Engineer: The target is a BolA-like protein from Aconoidasida.

Target sequence: MMALVEEKIRSALSPSILRLVDKSGGCGASFEAVIVSTMFEGKSLIDRHRLVNAAIAEEMSTIHAFSMKCHTPKEWEEKNKSQ

Starting minibinder: SLTFLQYLFTLREALEDGVKAEDIEEVRYELRKEFFKRGRRASEEEMELVEELIKMAEEKEKEYAKKDKEIYKAIRRLKKLLKYILKEARKNQ

The two are predicted to dock like this:
């Protein structure tokens, strides 16, 4: 489950950063993700989430919870620069 | 389209990073639609997340009260919906 989800996100979104954690002890039921991609540029937050959901639509039907943060590279740089 | 739980996670991100009134309003609208579509029900897990979101919204309301009128208004409307969801979901137990 996790390897397939990661592969599909990488294929669809070409992220510069992808951090994916299985929160269900390896059962593939709950995930948290940080996704940084240029494909989020110009998209509303909800459209970014829809884009990720579409990339893993088959897997999403069996995942109970998929929490994600979707940033552009510029947004990611600004967030980390303020630290 | 997204599920009710997915909209709650989207909303949590909308309140945390790069707050924009447009994002809050868009997710609020879709969350409300999905709540009605599913029969005005929410699981215990979903209600716990709604409670967390109310607390976050209260903190952000204070932060933006004198900084950005549109964000402030969006947060207040969001809080109203979230409290309504909690109340209705408890009735349908």
């Amino acid at each position: 489950m996790m390897a397939l989800v990661e592969e599909k996100i990488r294929s669809a979104l070409s992220p510069s950063i992808l951090r994916l954690v299985d929160k269900s002890g390896g059962c593939g039921a709950s995930f948290e993700a940080v996704i940084v991609s240029t494909m989020f540029e110009g998209k509303s937050l909800i459209d970014r989430h829809r884009l990720v959901n579409a990339a893993i639509a088959e897997e999403m039907s069996t995942i109970h919870a998929f929490s994600m943060k979707c940033h552009t590279p510029k947004e990611w740089e600004e967030k980390n620069k303020s630290q | 389209s997204l599920t009710f739980l997915q909209y709650l996670f989207t909303l949590r991100e909308a309140l945390e990073d790069g707050v924009k009134a447009e994002d809050i309003e868009e997710v609020r609208y879709e969350l409300r639609k999905e709540f009605f579509k599913r029969g005005r029900r929410a699981s215990e897990e979903e209600m716990e997340l709604v409670e967390e979101l109310i607390k976050m919204a209260e903190e952000k309301e204070k932060e933006y009260a004198k900084k950005d009128k549109e964000i402030y208004k969006a947060i207040r409307r969001l809080k109203k919906l979230l409290k309504y969801i909690l109340k209705e979901a408890r009735k349908n137990q």

Analyst: Every structure and binding outcome here is a computed prediction, not an experimental measurement.

Engineer: Could the binder edits L2→S, L5→Q, Q6→N and E13→Y cost it some grip on the target?

Analyst: Yes, the predicted grip loosens. Binder L2 lies against target H49, R50 and N53, a patch that serine leaves, while Q5 and N6 only graze the target. Tyrosine at 13 still meets target L45 and K69 but lacks glutamate's hydrogen bonds to H49 and the C70 backbone. New backbone bonds from binder S1 apparently cannot compensate. We stay with the starting design.

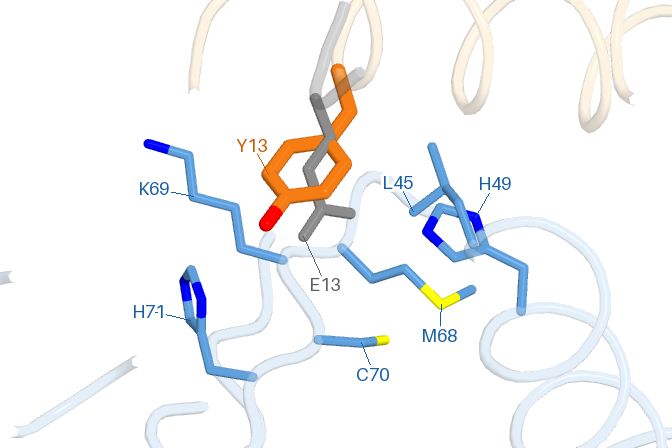
E13→Y beside target L45, H49, K69 and C70, with the old side chain gray, the new one orange and target residues blue. The close-ups each come from a single predicted structure, whose polar contacts are dashed; the text goes by what most predictions agree on, which may be fewer bonds.

Engineer: Do E16→V and D17→Y undermine what the parent does well?

Analyst: Yes, they are predicted to undermine it. Both binder acids form salt bridges with target K69, and D17 also pairs with K79. Valine makes no lasting contact, and tyrosine rests on target H71 instead. Removing negative charge opposite these lysines is a plausible cost.

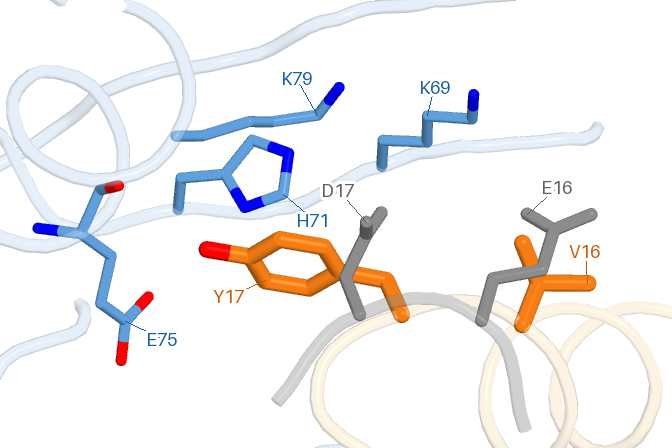
D17→Y and E16→V with target K69, H71, E75 and K79.

Engineer: With E13→K, D23→I, E26→M and V27→L, would you call the binder stronger or weaker?

Analyst: Much weaker, by prediction, with no reliable placement on the target. In the parent's second helix, D23 hydrogen-bonds to the target's L45 backbone, E26 bonds to S44, and V27 touches I46. Isoleucine and methionine cannot supply those bonds, and lysine at 13 would bring positive charge near target K69. Any of these could contribute.

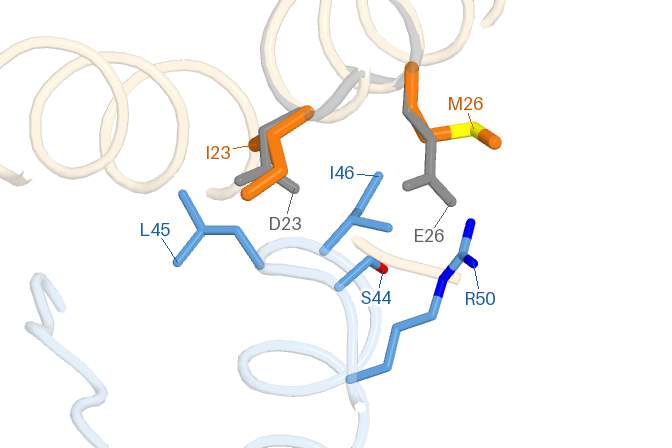
E26→M and D23→I laid onto the parent's pose, near target S44, L45, I46 and R50.

Engineer: Is a variant with Q6→Y and T10→S likely to gain or lose affinity?

Analyst: It is predicted to lose a great deal. Binder position 6 trades a hydrogen bond to target N53 for contact with M60. Serine keeps threonine's bond to target H49 but, lacking the methyl group, gives up the packing against L45, I46 and H49. That suggests the bond alone is insufficient, though the tyrosine may share the blame.

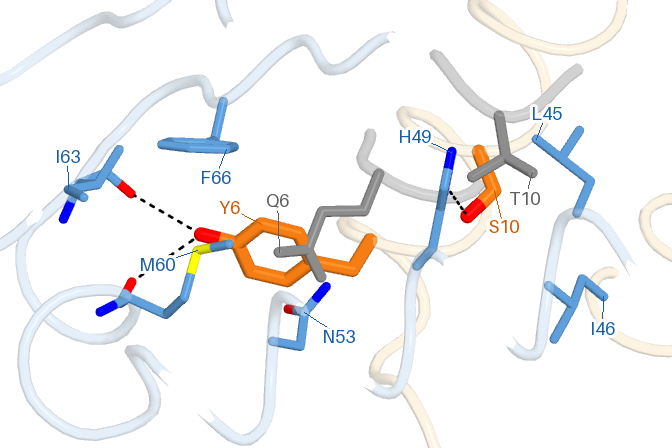
Q6→Y and T10→S with target L45, I46, H49, N53 and M60.

Engineer: Could F9→T with E26→Y loosen the binder's hold?

Analyst: Yes, the modelled hold loosens sharply, and no dependable pose emerges. The parent's F9, on its first helix, covers the target strand at A65, F66 and S67, probably more than threonine can reach. Tyrosine at 26 also replaces the acid that bonds to target S44. The two effects cannot be separated.

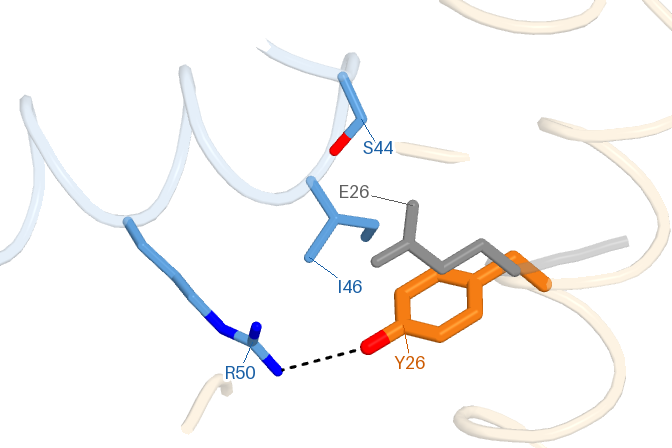
E26→Y near target S44, I46 and R50.

Engineer: Do L5→R and E13→Q undercut the parent?

Analyst: No, in the prediction they build on it. Binder position 5 switches from touching target A65 to lying against H64, hydrogen-bonding to its side chain and backbone. Glutamine at 13 has glutamate's reach without its charge, and keeps both the packing on target L45 and K69 and the bonds to H49 and the C70 backbone. Either edit could drive the gain, and both enter the new parent.

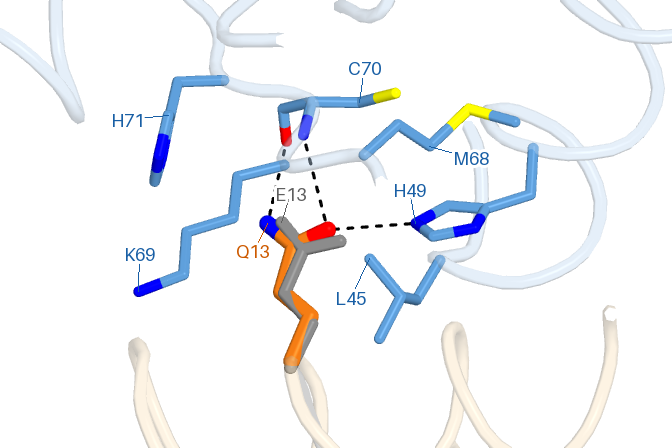
E13→Q among target L45, H49, K69 and C70.

Engineer: Would F9→Y and T10→M make a stronger or weaker binder?

Analyst: A weaker one, as modelled. Tyrosine keeps phenylalanine's contacts with target A65 and S67 but loses F66. Methionine covers the same target residues as threonine, yet has no hydroxyl to bond with H49. Binder Q13 also loses its bond to H49, and binder Y7 and E30 lose their polar links to target R50, so the disturbance seems to spread.

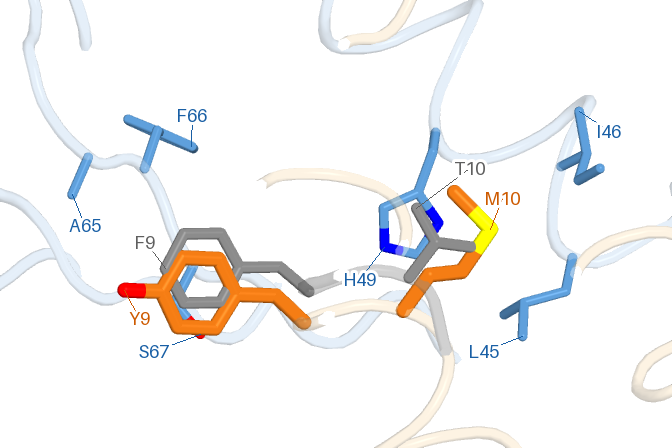
T10→M and F9→Y with target L45, I46, H49, A65, F66 and S67.

Engineer: How is affinity likely to move with R5→K, R12→Q, Q13→L and E26→D?

Analyst: Predicted affinity falls steeply. Leucine at 13 touches target L45 and M68 but cannot hydrogen-bond to H49 or C70. The shorter aspartate at 26 no longer reaches target S44. Lysine at 5 stays against target H64 but bonds to the I63 backbone instead, and position 12 remains peripheral. The missing polar contacts are reasonable suspects.

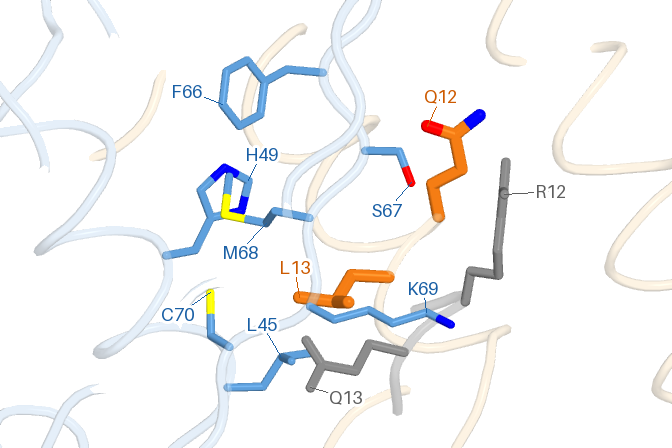
Q13→L and R12→Q near target L45, H49, F66, S67 and C70.

Engineer: Could R5→L, R12→E, E44→K and K91→R cost some grip?

Analyst: No, the computed grip tightens. Restored L5 gives up arginine's bonds to target H64 and returns to A65, while binder E45 gains contact with H64. Binder position 12 only brushes the target before and after, and 44 and 91 make no lasting contact. An acid at 12 may suit nearby target K69, but the contacts do not clearly explain the gain. This variant becomes the parent.

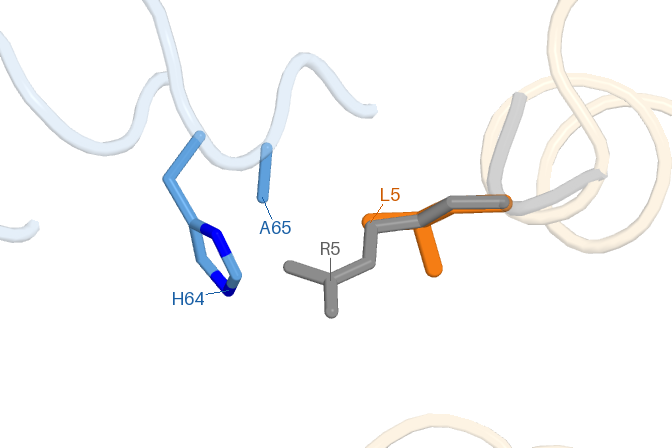
R5→L beside target H64 and A65.

Engineer: Do Q6→V, T10→V, Q13→V and D17→Y undermine this parent?

Analyst: Yes, severely, according to the prediction. Binder Q6 now bonds to the target's F66 backbone, whereas valine there loses contact. Valines at 10 and 13 still touch target L45, but neither can bond to H49, and the bond to C70 goes too. Tyrosine at 17 replaces the salt bridge to target K79 with packing. Nonpolar contact seems a poor substitute for these polar links.

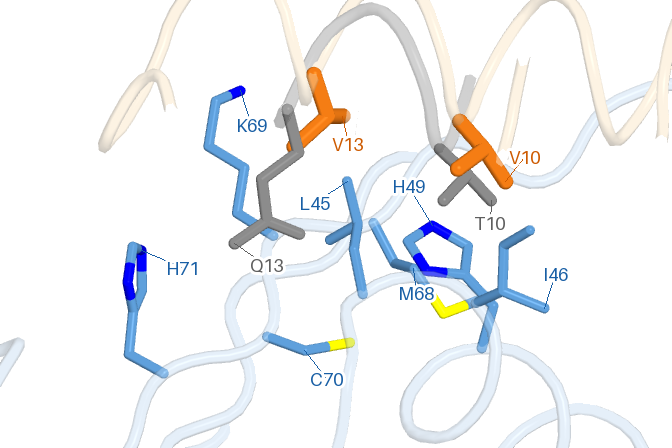
Q13→V and T10→V with target L45, I46, H49, K69 and C70.

Engineer: Stronger or weaker with Q6→Y and E45→D?

Analyst: Far weaker, as predicted. Tyrosine spreads across target N53, M60, F66 and M68 but forfeits glutamine's bond to the F66 backbone. On the binder's third helix, E45 bonds to and leans on target H64, which the shorter aspartate scarcely reaches. Both variants carrying Y6 fare badly, though neither isolates it.

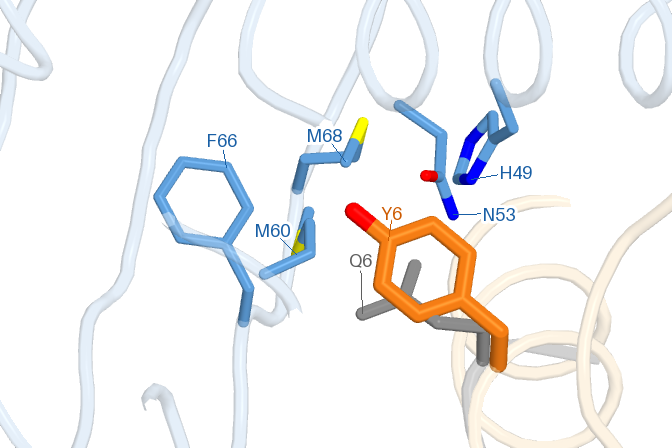
Q6→Y with target H49, N53, M60, F66 and M68.

Engineer: Would you expect L5→T, F9→Q, T10→R and E16→Q to gain or lose affinity?

Analyst: A large loss is predicted, with no trustworthy binding arrangement. The edits remove binder L5's leucine from target A65, F9's ring from the same strand, and the charge that pairs with target K69. Arginine may also be too bulky where T10 fits against target L45, I46 and H49, but without a pose that remains an inference.

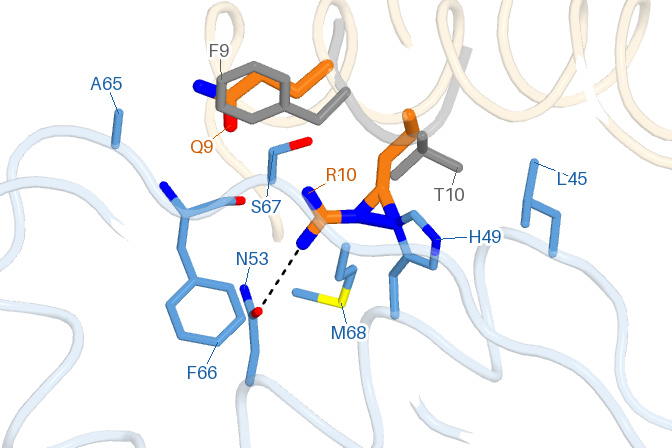
T10→R and F9→Q near target L45, H49, A65, F66 and S67.

Engineer: Could L2→F, E12→V, E16→Q and E30→Q weaken the grip?

Analyst: Yes, the predicted grip slackens. Phenylalanine meets the same target patch as leucine, H49, R50 and N53, while valine at 12 loses a marginal contact. Binder Q16 bonds to target K69 without a salt bridge, and Q30 keeps target I46 but loses the bridge to R50. Although binder D17 picks up K69, removing acids near these basic residues may explain the decline.

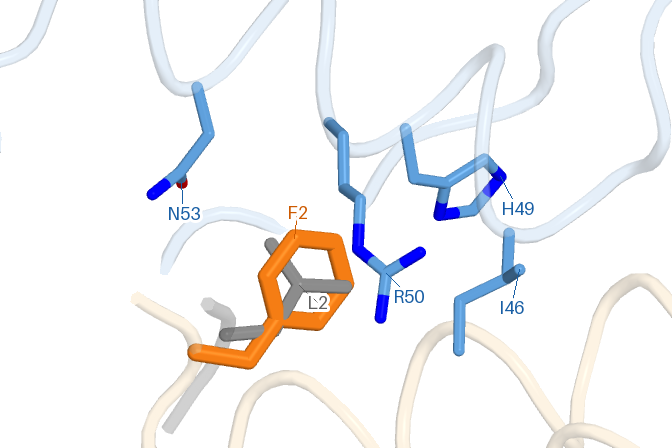
L2→F with target I46, H49, R50 and N53.

Engineer: Do T10→S, Q13→Y, E16→W and E45→Y work against the parent's strengths?

Analyst: Yes, the predicted setback is large, and the binder has no credible position on the target. Bulky rings replace side chains that bond to target H49, C70, K69 and H64, while serine removes T10's methyl group. Lost bonds and crowding are both possible causes.

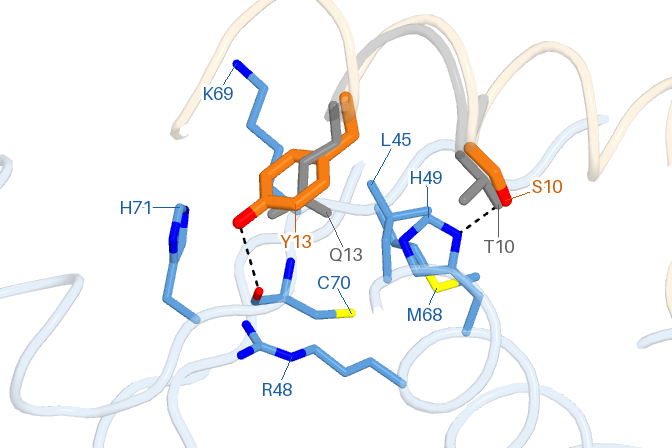
Q13→Y and T10→S near target L45, H49, K69 and C70.

Engineer: Would you call the binder stronger or weaker with F9→Q and T10→W?

Analyst: Much weaker, as computed. Glutamine gains a bond to the target's F66 backbone but gives up phenylalanine's contacts with A65 and S67. Tryptophan touches target L45, I46 and H49 without threonine's hydrogen bond. Binder D23 also leaves target L45, and binder L2 leaves H49, perhaps because the large ring displaces its neighbors.

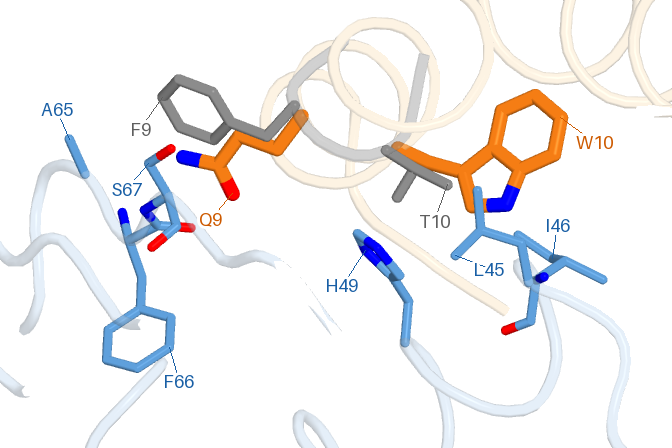
T10→W and F9→Q with target L45, I46, H49, A65, F66 and S67.

Engineer: Are E12→I and Q13→M likely to gain or lose affinity?

Analyst: They are predicted to lose it by a wide margin. Isoleucine drops glutamate's faint contact with target S67 and K69. Methionine lies against target L45, H49, M68 and K69 but lacks glutamine's bonds to H49 and C70, and binder D23 loses its bond to the target's L45 backbone. Filling the space at 13 appears insufficient.

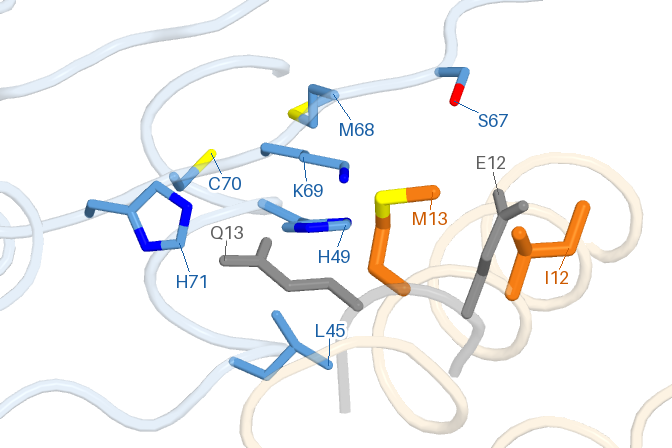
Q13→M and E12→I with target L45, H49, S67, M68, K69 and C70.

Engineer: Which design comes out best?

Analyst: The parent carrying R12→E, E13→Q, E44→K and K91→R, with leucine back at 5. It is predicted to bind far better than the start, with a confidently modelled interface.

Final sequence: SLTFLQYLFTLEQALEDGVKAEDIEEVRYELRKEFFKRGRRASKEEMELVEELIKMAEEKEKEYAKKDKEIYKAIRRLKKLLKYILKEARRNQ

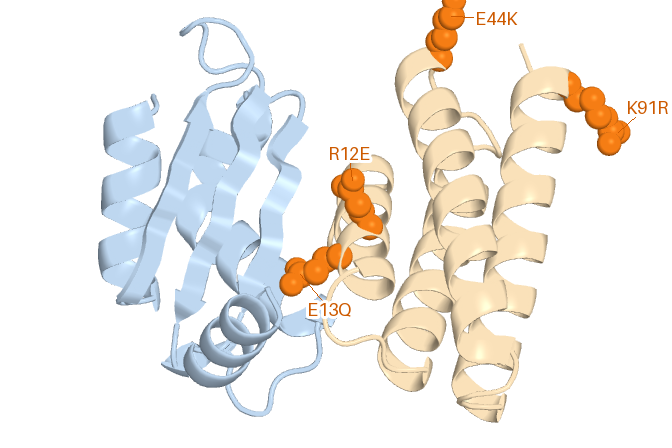
The final complex, with the target pale blue, the binder pale orange and side chains that differ from the start as orange spheres.

Engineer: What does this target want from a binder?

Analyst: The predictions favor a first helix that combines packing with well-placed hydrogen bonds. That means phenylalanine at 9 over target A65, F66 and S67, and threonine at 10 against L45, I46 and H49. Position 13 suits glutamine, or the original glutamate, to bond with target H49 and the C70 backbone. Binder Q6 reaches the target's F66 backbone, while binder L2, L5, Y7 and V27 add packing.

Around that core, the predictions favor acids: binder E16, D17 and E30 opposite target K69, K79 and R50, and binder D23, E26 and E45 bonding to the target's L45 backbone, S44 and H64. They disfavor shortening or neutralizing those acids, replacing F9 or T10, and putting hydrophobic or aromatic side chains at 6 or 13. Because the edits always come in groups, these preferences are inferred from recurring patterns rather than isolated effects.